Tuning a minibinder against a Bacillus cupin

The starting design is a 74-residue minibinder that lays three helices and a long loop across the strands of its target, a cupin type-2 domain-containing protein from Bacillus.

Target sequence: MELMIANIPGNGGEMLFHKHRNEQIGICISGGYDMTIEGFTEKMEFGTTYFCDPKEDHGAINPKPEASKSINLFFPPRYNRLKPKAPKVKK

Starting binder sequence: HPNPSFFRAIIDKLEELRKIYSRSKRKIQPYSEEIFNFILDTVKEFIAAAEKDPNVSDAEVQELKDALELMESN

In silico complex, binder last:
């Protein structure tokens, strides 16, 4: 299992739509953002969670001025923590 | 060889979470104490492991600790 801390910059920062074979659980722990999974969009706020099944298309946008932070768990891992993390904060 | 009980515990927990999401049929859910606590406990385990791993930088360990503080202070 891999753990990734993701930061989505404010003022329209995005996590581009993508999919992968890994299952993923995410939780918003700071700020907020709009999360879309397989065409369904809901607002994330502190404690809001999501689950992506394998190969489900997902992306996010942060319309708020503040950066948002989330914890993401991947199972199995996406291979090695040497891969770059998502941007932490938009300046 | 990693500790088999640690690895088994994580796998069992993931199976429990899959059942919760499958039962709800909703992919995005509001606060759930069970899911929140699973993620919180997982972060604590990652911090403990990261502190012992020479390949994990001090900055990466601090990032995990900052995330834990955010979870616990709200």
């Amino acid at each position: 299992m891999e753990l990734m801390i993701a930061n989505i910059p404010g003022n329209g920062g995005e996590m581009l739509f993508h999919k992968h074979r890994n299952e993923q659980i995410g939780i918003c722990i700071s700020g907020g953002y709009d999360m879309t999974i397989e065409g369904f969009t809901e607002k994330m706020e502190f404690g809001t969670t999501y689950f992506c099944d394998p190969k489900e298309d997902h992306g996010a946008i942060n319309p708020k001025p503040e950066a948002s932070k989330s914890i993401n768990l991947f199972f199995p891992p996406r291979y090695n923590r040497l891969k770059p993390k998502a941007p932490k904060v938009k300046k | 060889h990693p500790n088999p009980s640690f690895f088994r515990a994580i796998i069992d927990k993931l199976e429990e979470l899959r059942k919760i999401y499958s039962r709800s049929k909703r992919k995005i859910q509001p606060y759930s104490e069970e899911i929140f606590n699973f993620i919180l406990d997982t972060v604590k385990e990652f911090i403990a492991a990261a502190e012992k791993d020479p390949n994990v930088s001090d900055a990466e360990v601090q990032e995990l600790k900052d995330a834990l503080e955010l979870m616990e202070s709200n």

The binder's first helix reaches target Glu23, Ile25 and Phe51. The loop after it makes backbone hydrogen bonds with target Thr49 and Phe51, and salt bridges with target Glu42, Asp53 and Glu56. The other two helices cover a greasy patch that includes target Leu3, Ile5, Ile27, Ile29 and Ile71.

All structures and effects here come from computation, and none has been measured in an experiment. Every mutation is in the binder, and each variant is built on and compared with the running best, initially the starting design.

Arg26Asp with Lys27Leu is annotated as affinity-reducing in the prediction. In the binder's long loop, Arg26 pairs with target Glu42, and Lys27 with target Asp53 and Glu56. Asp26 finds no lasting partner, while Leu27 keeps the backbone bond to target Phe51 and the contact with target Ile37 but cannot form salt bridges. Removing positive charge from this acidic neighborhood probably accounts for the loss.

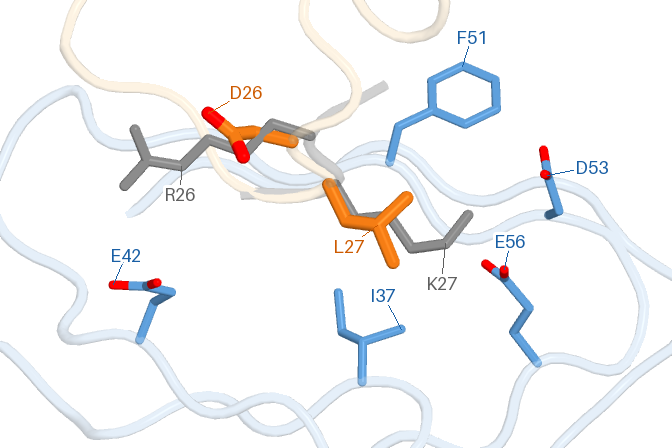
Lys27Leu and Arg26Asp near target Ile37, Glu42, Phe51, Asp53 and Glu56, with old side chains in gray, new ones in orange and target residues in blue. Throughout, dashed lines are the polar contacts of just the one model drawn; the description keeps to bonds found in a majority of the models.

The interaction made by the Arg18Gln and Ser32His variant is predicted to lose a great deal of strength against the running best. Arg18, in the first helix, bridges to target Glu23 and leans on target Phe51, whereas loop residue Ser32 only grazes target Gly47. The variant cannot be placed with confidence, so its contacts are unknown. The missing salt bridge is a plausible cause, though His32 may contribute.

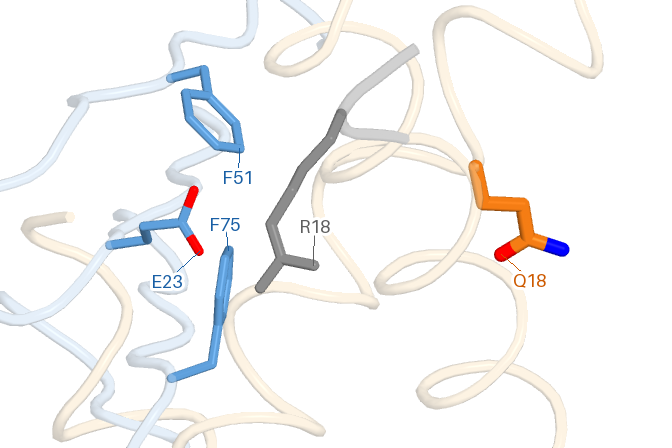
Arg18Gln near target Glu23, Phe51 and Phe75, with the variant laid onto the earlier design's pose.

By the model's reckoning, the Ile35Phe variant is a weaker binder than the running best. Ile35, in the second helix, rests on target Thr49. Phenylalanine keeps that contact and adds target Ile25, and the binder's Phe7, Ile10 and Leu14 also gain contacts. These additions do not explain the decline, though the ring may simply be too bulky here.

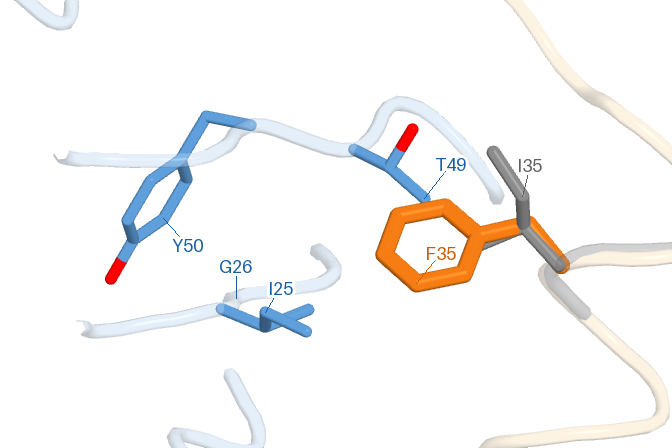
Ile35Phe beside target Ile25, Gly26, Thr49 and Tyr50.

For the Val43Ile and Ala67Phe variant, the predicted affinity declines. Val43 in the second helix and Ala67 in the third both sit against target Ile71. Ile43 only brushes it, and Phe67 trades it for target Ile29 and Lys69 while keeping Ile5. The binder's Leu70 and Met71 lose contacts too, suggesting that the larger side chains crowd a snug patch.

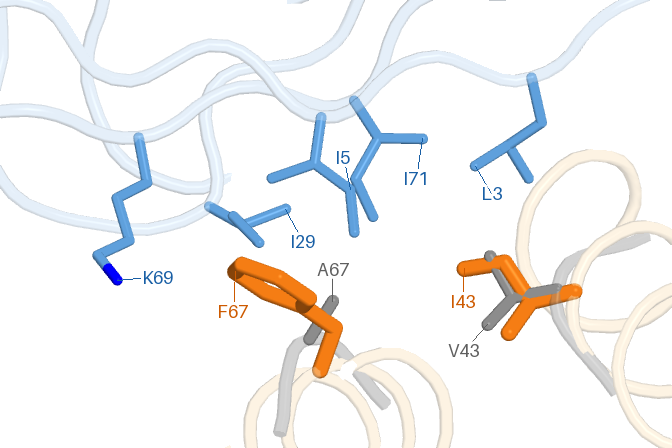
Ala67Phe and Val43Ile among target Leu3, Ile5, Ile29, Lys69 and Ile71.

Honestly, the Glu63Arg and Leu70Ile mutant looks like a wash in the model. Both positions lie in the third helix. Glu63 rests against target Ile5, while Arg63 hydrogen bonds to that residue's backbone. Ile70, an isomer of leucine, covers the same target Ile29 and Lys69. The starting design remains the running best.

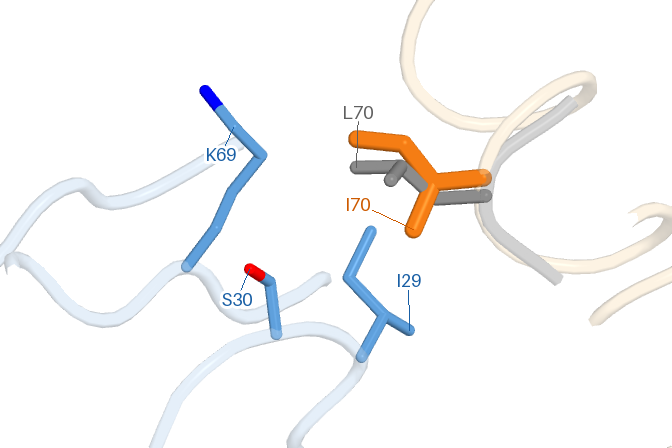
Leu70Ile next to target Ile29, Ser30 and Lys69.

Tyr21Lys earns a predicted annotation of affinity-enhancing. Tyr21, in the first helix, hydrogen bonds to target Thr49 and lies against target Tyr50 and Phe51. Lysine keeps Phe51 and forms salt bridges with target Glu23 and Asp53. It seems well suited to the spot, with a carbon chain for the ring and a charged tip for the acids.

The binder also settles differently. Its Pro2 and Pro4 gain contacts, with target Asn7 and Pro9 and with target Met4 respectively, while its Ile10 and Ala67 lose theirs. This variant becomes the running best.

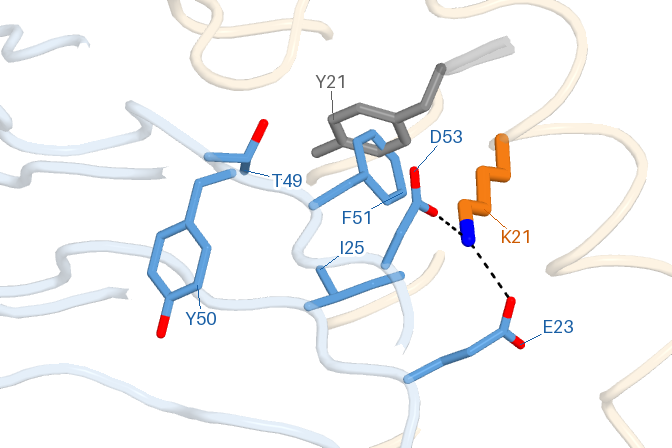
Tyr21Lys with target Glu23, Ile25, Thr49, Tyr50, Phe51 and Asp53.

The Leu64Arg interaction is modelled as losing strength against the running best. Leu64, in the third helix, touches target Leu3, and arginine reaches target Ile5 as well. The binder's Val43 and Ala67 gain contacts, but Pro2 and Pro4 let go of the ones they just acquired. That loss, or a charge placed against greasy residues, may be the cost.

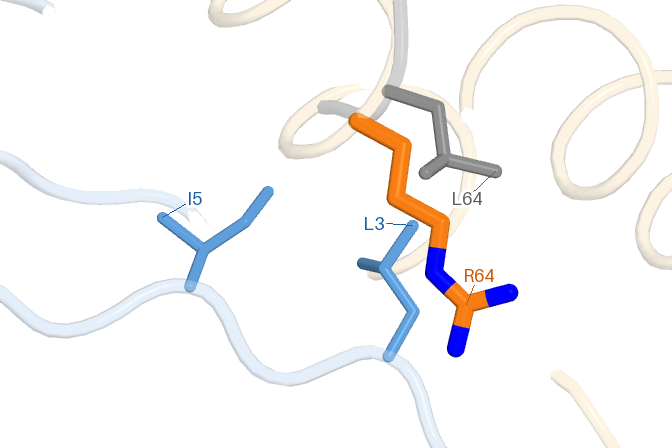
Leu64Arg beside target Leu3 and Ile5.

The model reckons that Pro2Gly with Arg26Glu gives a weaker binder than the running best. Glycine gives up the proline's contacts with target Asn7 and Pro9. Arg26 only skims target Glu42 and Phe51 in this pose, and glutamate skims just Phe51. The binder also loses its Phe6 contact with target Arg81 and its Arg8 salt bridge with target Glu2. A looser N-terminus or an acid near target Glu42 could be responsible.

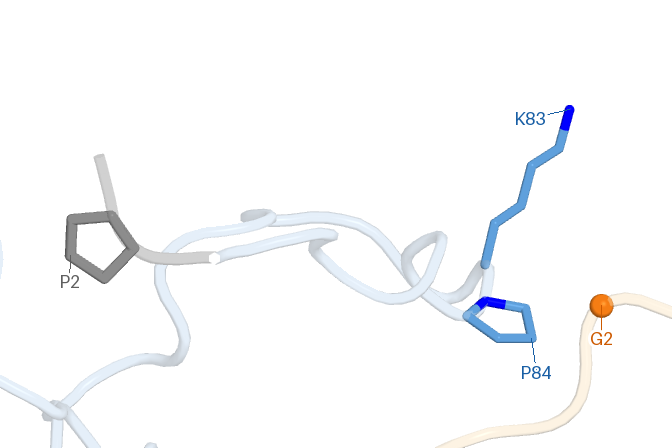
Pro2Gly with target Lys83 and Pro84, the old binder laid onto the new pose.

For Asn55Asp, the computed affinity holds steady. Asn55 sits in a binder loop with no lasting target contact. Aspartate comes near target Lys85 and Lys88, but apparently too fleetingly for the opposite charges to help, and the binder's Pro2 slips off target Pro9. The mutation is not kept.

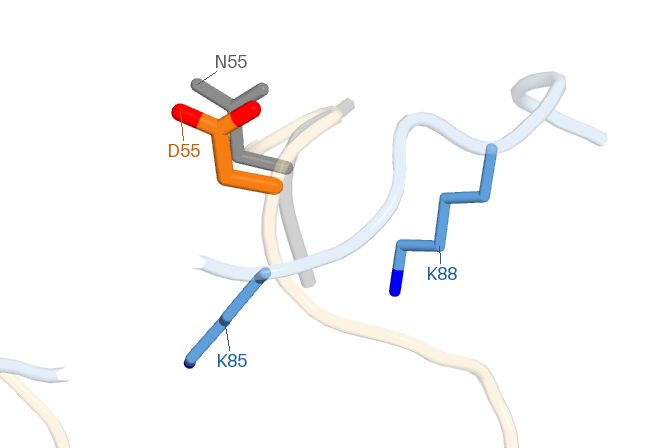
Asn55Asp near target Lys85 and Lys88.

Honestly, Lys21Glu with Asn55Tyr looks like a big step backward in the prediction. Glu21 still touches target Phe51, but it gives up both salt bridges and puts a negative charge beside target Asp53. Tyr55 merely grazes target Lys85. The binder moves, and its Pro2 and Pro4 contacts disappear. Charge reversal is the likeliest explanation, although it is not tested alone.

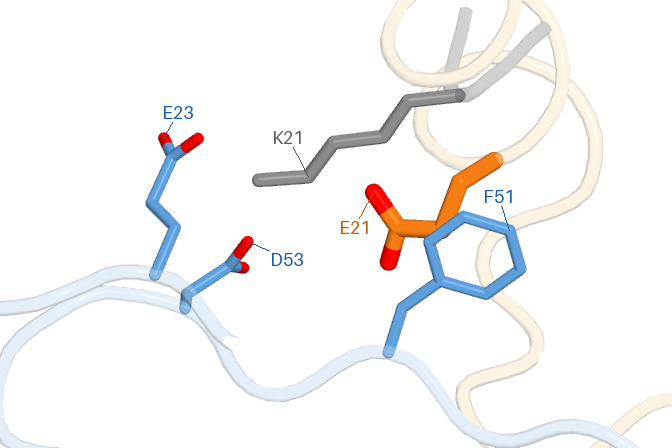
Lys21Glu with target Glu23, Phe51 and Asp53.

The computed annotation for Phe6Tyr with Lys21Tyr is affinity-reducing. Phe6, in a short strand near the binder's N-terminus, nestles against target Met4, Arg78 and Arg81, and Tyr6 holds none of them. Tyr21 recovers its original contacts at the expense of the salt bridges, and the binder shifts, again releasing Pro2 and Pro4. This fits the earlier preference for lysine, with Tyr6 possibly adding to the loss.

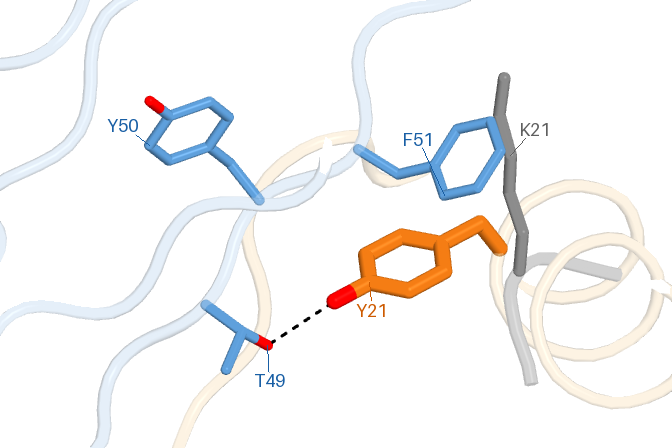
Lys21Tyr with target Thr49, Tyr50 and Phe51, the old binder laid onto the new pose.

The interaction made by the Ile10Gln and Ile35Pro variant is expected to gain strength over the running best. Position 10, in a loop, makes no lasting target contact before or after. Pro35 keeps target Thr49 but gives up target Phe51, which the binder's Leu17 and Ile20 now touch, while its Phe38 gains target Ile25.

Proline is compact and often comfortable at the start of a helix, so it may let its neighbors settle closer, which would fit phenylalanine faring poorly here. Glutamine may also suit an exposed position better than isoleucine. Their shares cannot be separated, and both carry forward in the new running best.

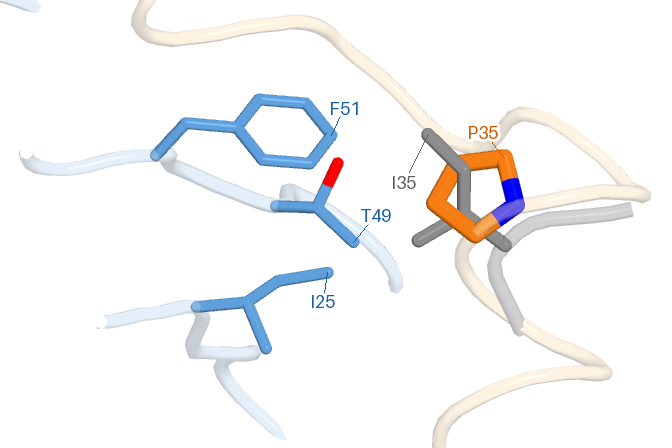
Ile35Pro beside target Ile25, Thr49 and Phe51.

By the model's reckoning, Arg26Val with Pro30Gln binds about as well as the running best. Both arginine and valine only brush target Phe51. Loop residue Pro30 skims target Gly47 and Thr48, whereas glutamine lies against Thr48 and hydrogen bonds to it and to the backbone of target Lys43. The binder's Ser24 loses target Phe51. The new bonds may do little more than replace bonds to water, and neither mutation is kept.

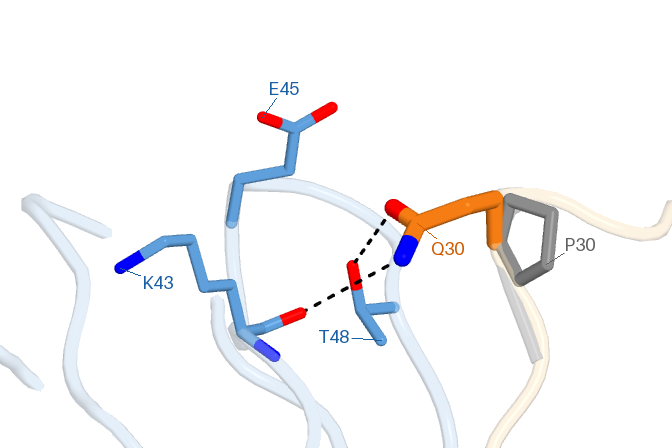
Pro30Gln near target Lys43, Glu45 and Thr48.

For Pro2Gly on its own, the predicted affinity holds steady. Pro2 now only grazes target Asn7 and Pro9, and glycine does the same, so the running best stays. This casts some suspicion on Arg26Glu in the earlier pairing, although the proline had firmer contacts to lose in that design.

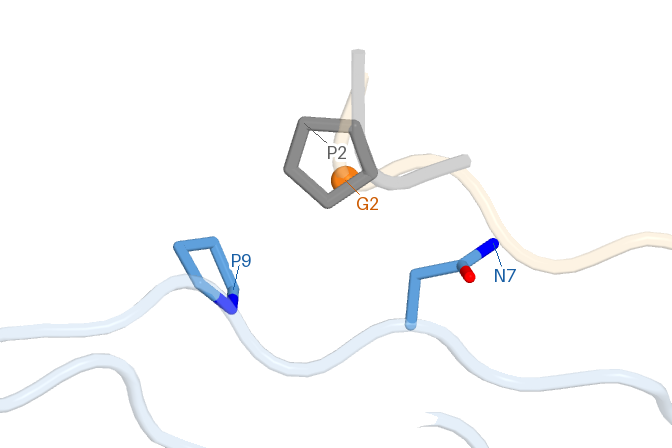
Pro2Gly near target Asn7 and Pro9.

Honestly, the modelled Lys13Ile and Lys27Trp mutant looks like a major step backward. Ile13, just before the first helix, firms up a faint contact with target Met1. Trp27 keeps the backbone bond to target Phe51, adds target Phe40 and hydrogen bonds to target Glu56, but forfeits the salt bridges to Asp53 and Glu56. The binder's Arg8 also loses its bridge, and Phe38 comes off target Ile25 and Phe75. As with Leu27, the result suggests that this site wants a positive charge, though neither substitution is isolated.

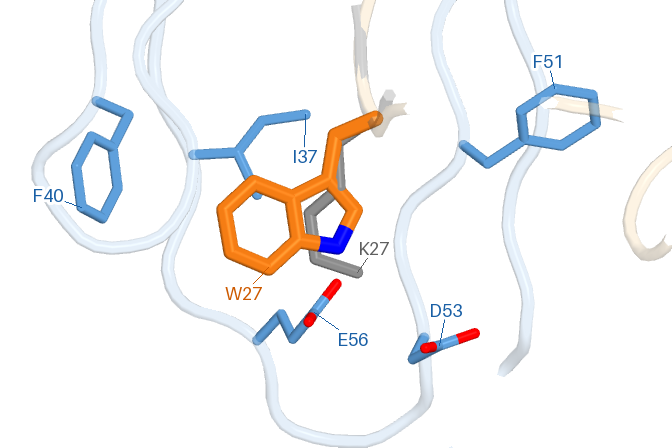
Lys27Trp among target Ile37, Phe40, Phe51, Asp53 and Glu56.

Pro30His with Asn74Ile is annotated as likely affinity-reducing by the model. His30 lies against target Thr48 and hydrogen bonds to it. At the binder's C-terminus, Ile74 keeps asparagine's contact with target Phe46 and adds Gly47. Elsewhere the changes are mixed, with the binder's Pro35 and Ile39 gaining contacts while Arg8, Ile28 and Tyr31 lose some. The contacts offer no clear cause.

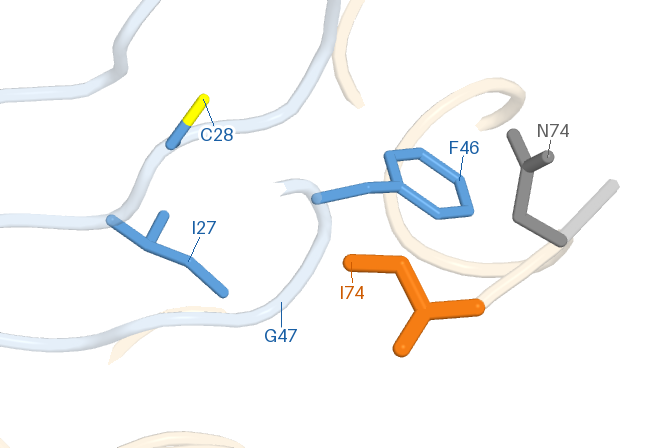
Asn74Ile with target Ile27, Cys28, Phe46 and Gly47.

The Leu17Met and Ala48Lys interaction is predicted to gain strength over the running best. Leu17, in the first helix, fits against target Ile25, Phe51 and Phe75, and methionine keeps all three while reaching target Glu23. Position 48, in the second helix, has no lasting target contact either way. The binder's Pro2 gains target Met15, and its Arg8 loses target Leu82. Methionine's longer, flexible chain may fill the hollow better, but an indirect effect of Lys48 remains possible. Both carry forward.

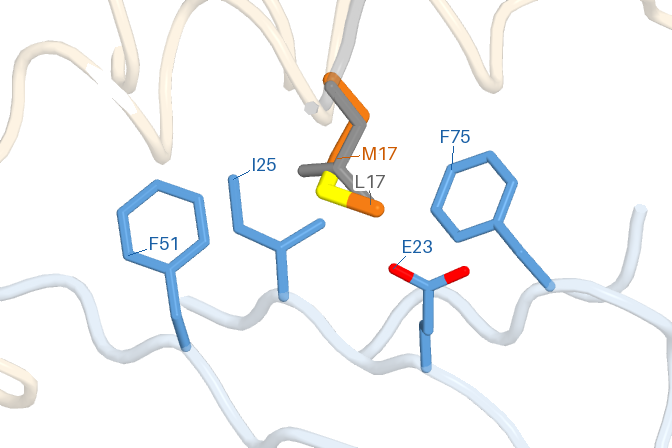
Leu17Met among target Glu23, Ile25, Phe51 and Phe75.

As the model sees it, the Phe6Trp variant is a weaker binder than the running best. Phe6 lies against target Met4 and Arg81, and tryptophan holds neither. The binder's Ser5 loses its backbone pairing with target Ile5, and Pro2 and Pro4 lose contacts, despite gains at Gln10 and Ala67. Since tyrosine also comes away here, the site seems to prefer a plain phenyl ring.

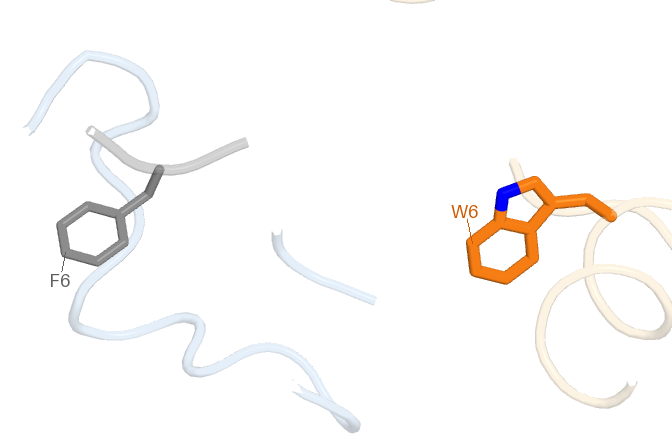
Phe6Trp with the old binder laid onto the new pose and no target residue close enough to draw.

For Arg26Trp, the expected affinity holds steady. In this running best, Arg26 bridges to target Glu42, while tryptophan only brushes target Phe51. That salt bridge therefore seems dispensable, in keeping with the valine variant, and the mutation is not kept.

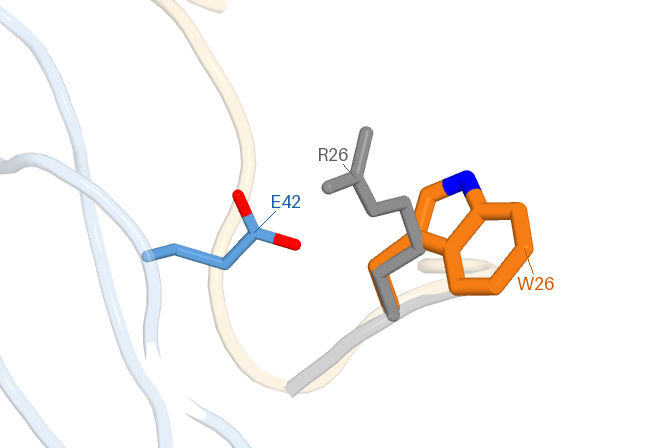
Arg26Trp near target Glu42.

The best design overall carries Ile10Gln, Leu17Met, Tyr21Lys, Ile35Pro and Ala48Lys. It is predicted to bind far better than the starting design, with a confidently modelled interface.

Final binder sequence: HPNPSFFRAQIDKLEEMRKIKSRSKRKIQPYSEEPFNFILDTVKEFIKAAEKDPNVSDAEVQELKDALELMESN

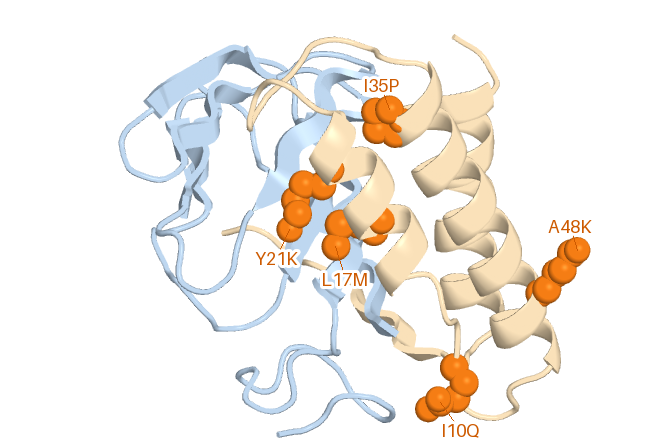
The final complex, with the target in pale blue, the binder in pale orange and side chains that differ from the start as orange spheres.

The predictions favor positive charge facing target Glu23, Asp53 and Glu56. Binder Lys21 has the most direct support, with Arg18 and Lys27 implicated by paired mutations. Binder position 26 tolerates neutral residues, though both variants with an acid there fare worse.

They also favor backbone pairing, with binder Ser5, Phe7 and Ala9 running along target Ile5, Leu3 and Met1, and binder Lys27 and Gln29 along target Phe51 and Thr49. The hydrophobic surface seems to want side chains that fit without crowding. On the binder, that means phenylalanine at 6, a flexible methionine at 17, compact residues at 35, 43 and 67, and leucine at 64, with Phe36, Phe38, Ile39 and Phe46 covering much of the rest.

The changes to avoid, by these predictions, are an acid at binder position 21, the loss of charge at 18 or 27, arginine at 64, and bulkier rings at 6, 35 or 67. Extra contacts at the rim, such as those from binder positions 30, 55 and 74, bring no predicted gain in the variants tried.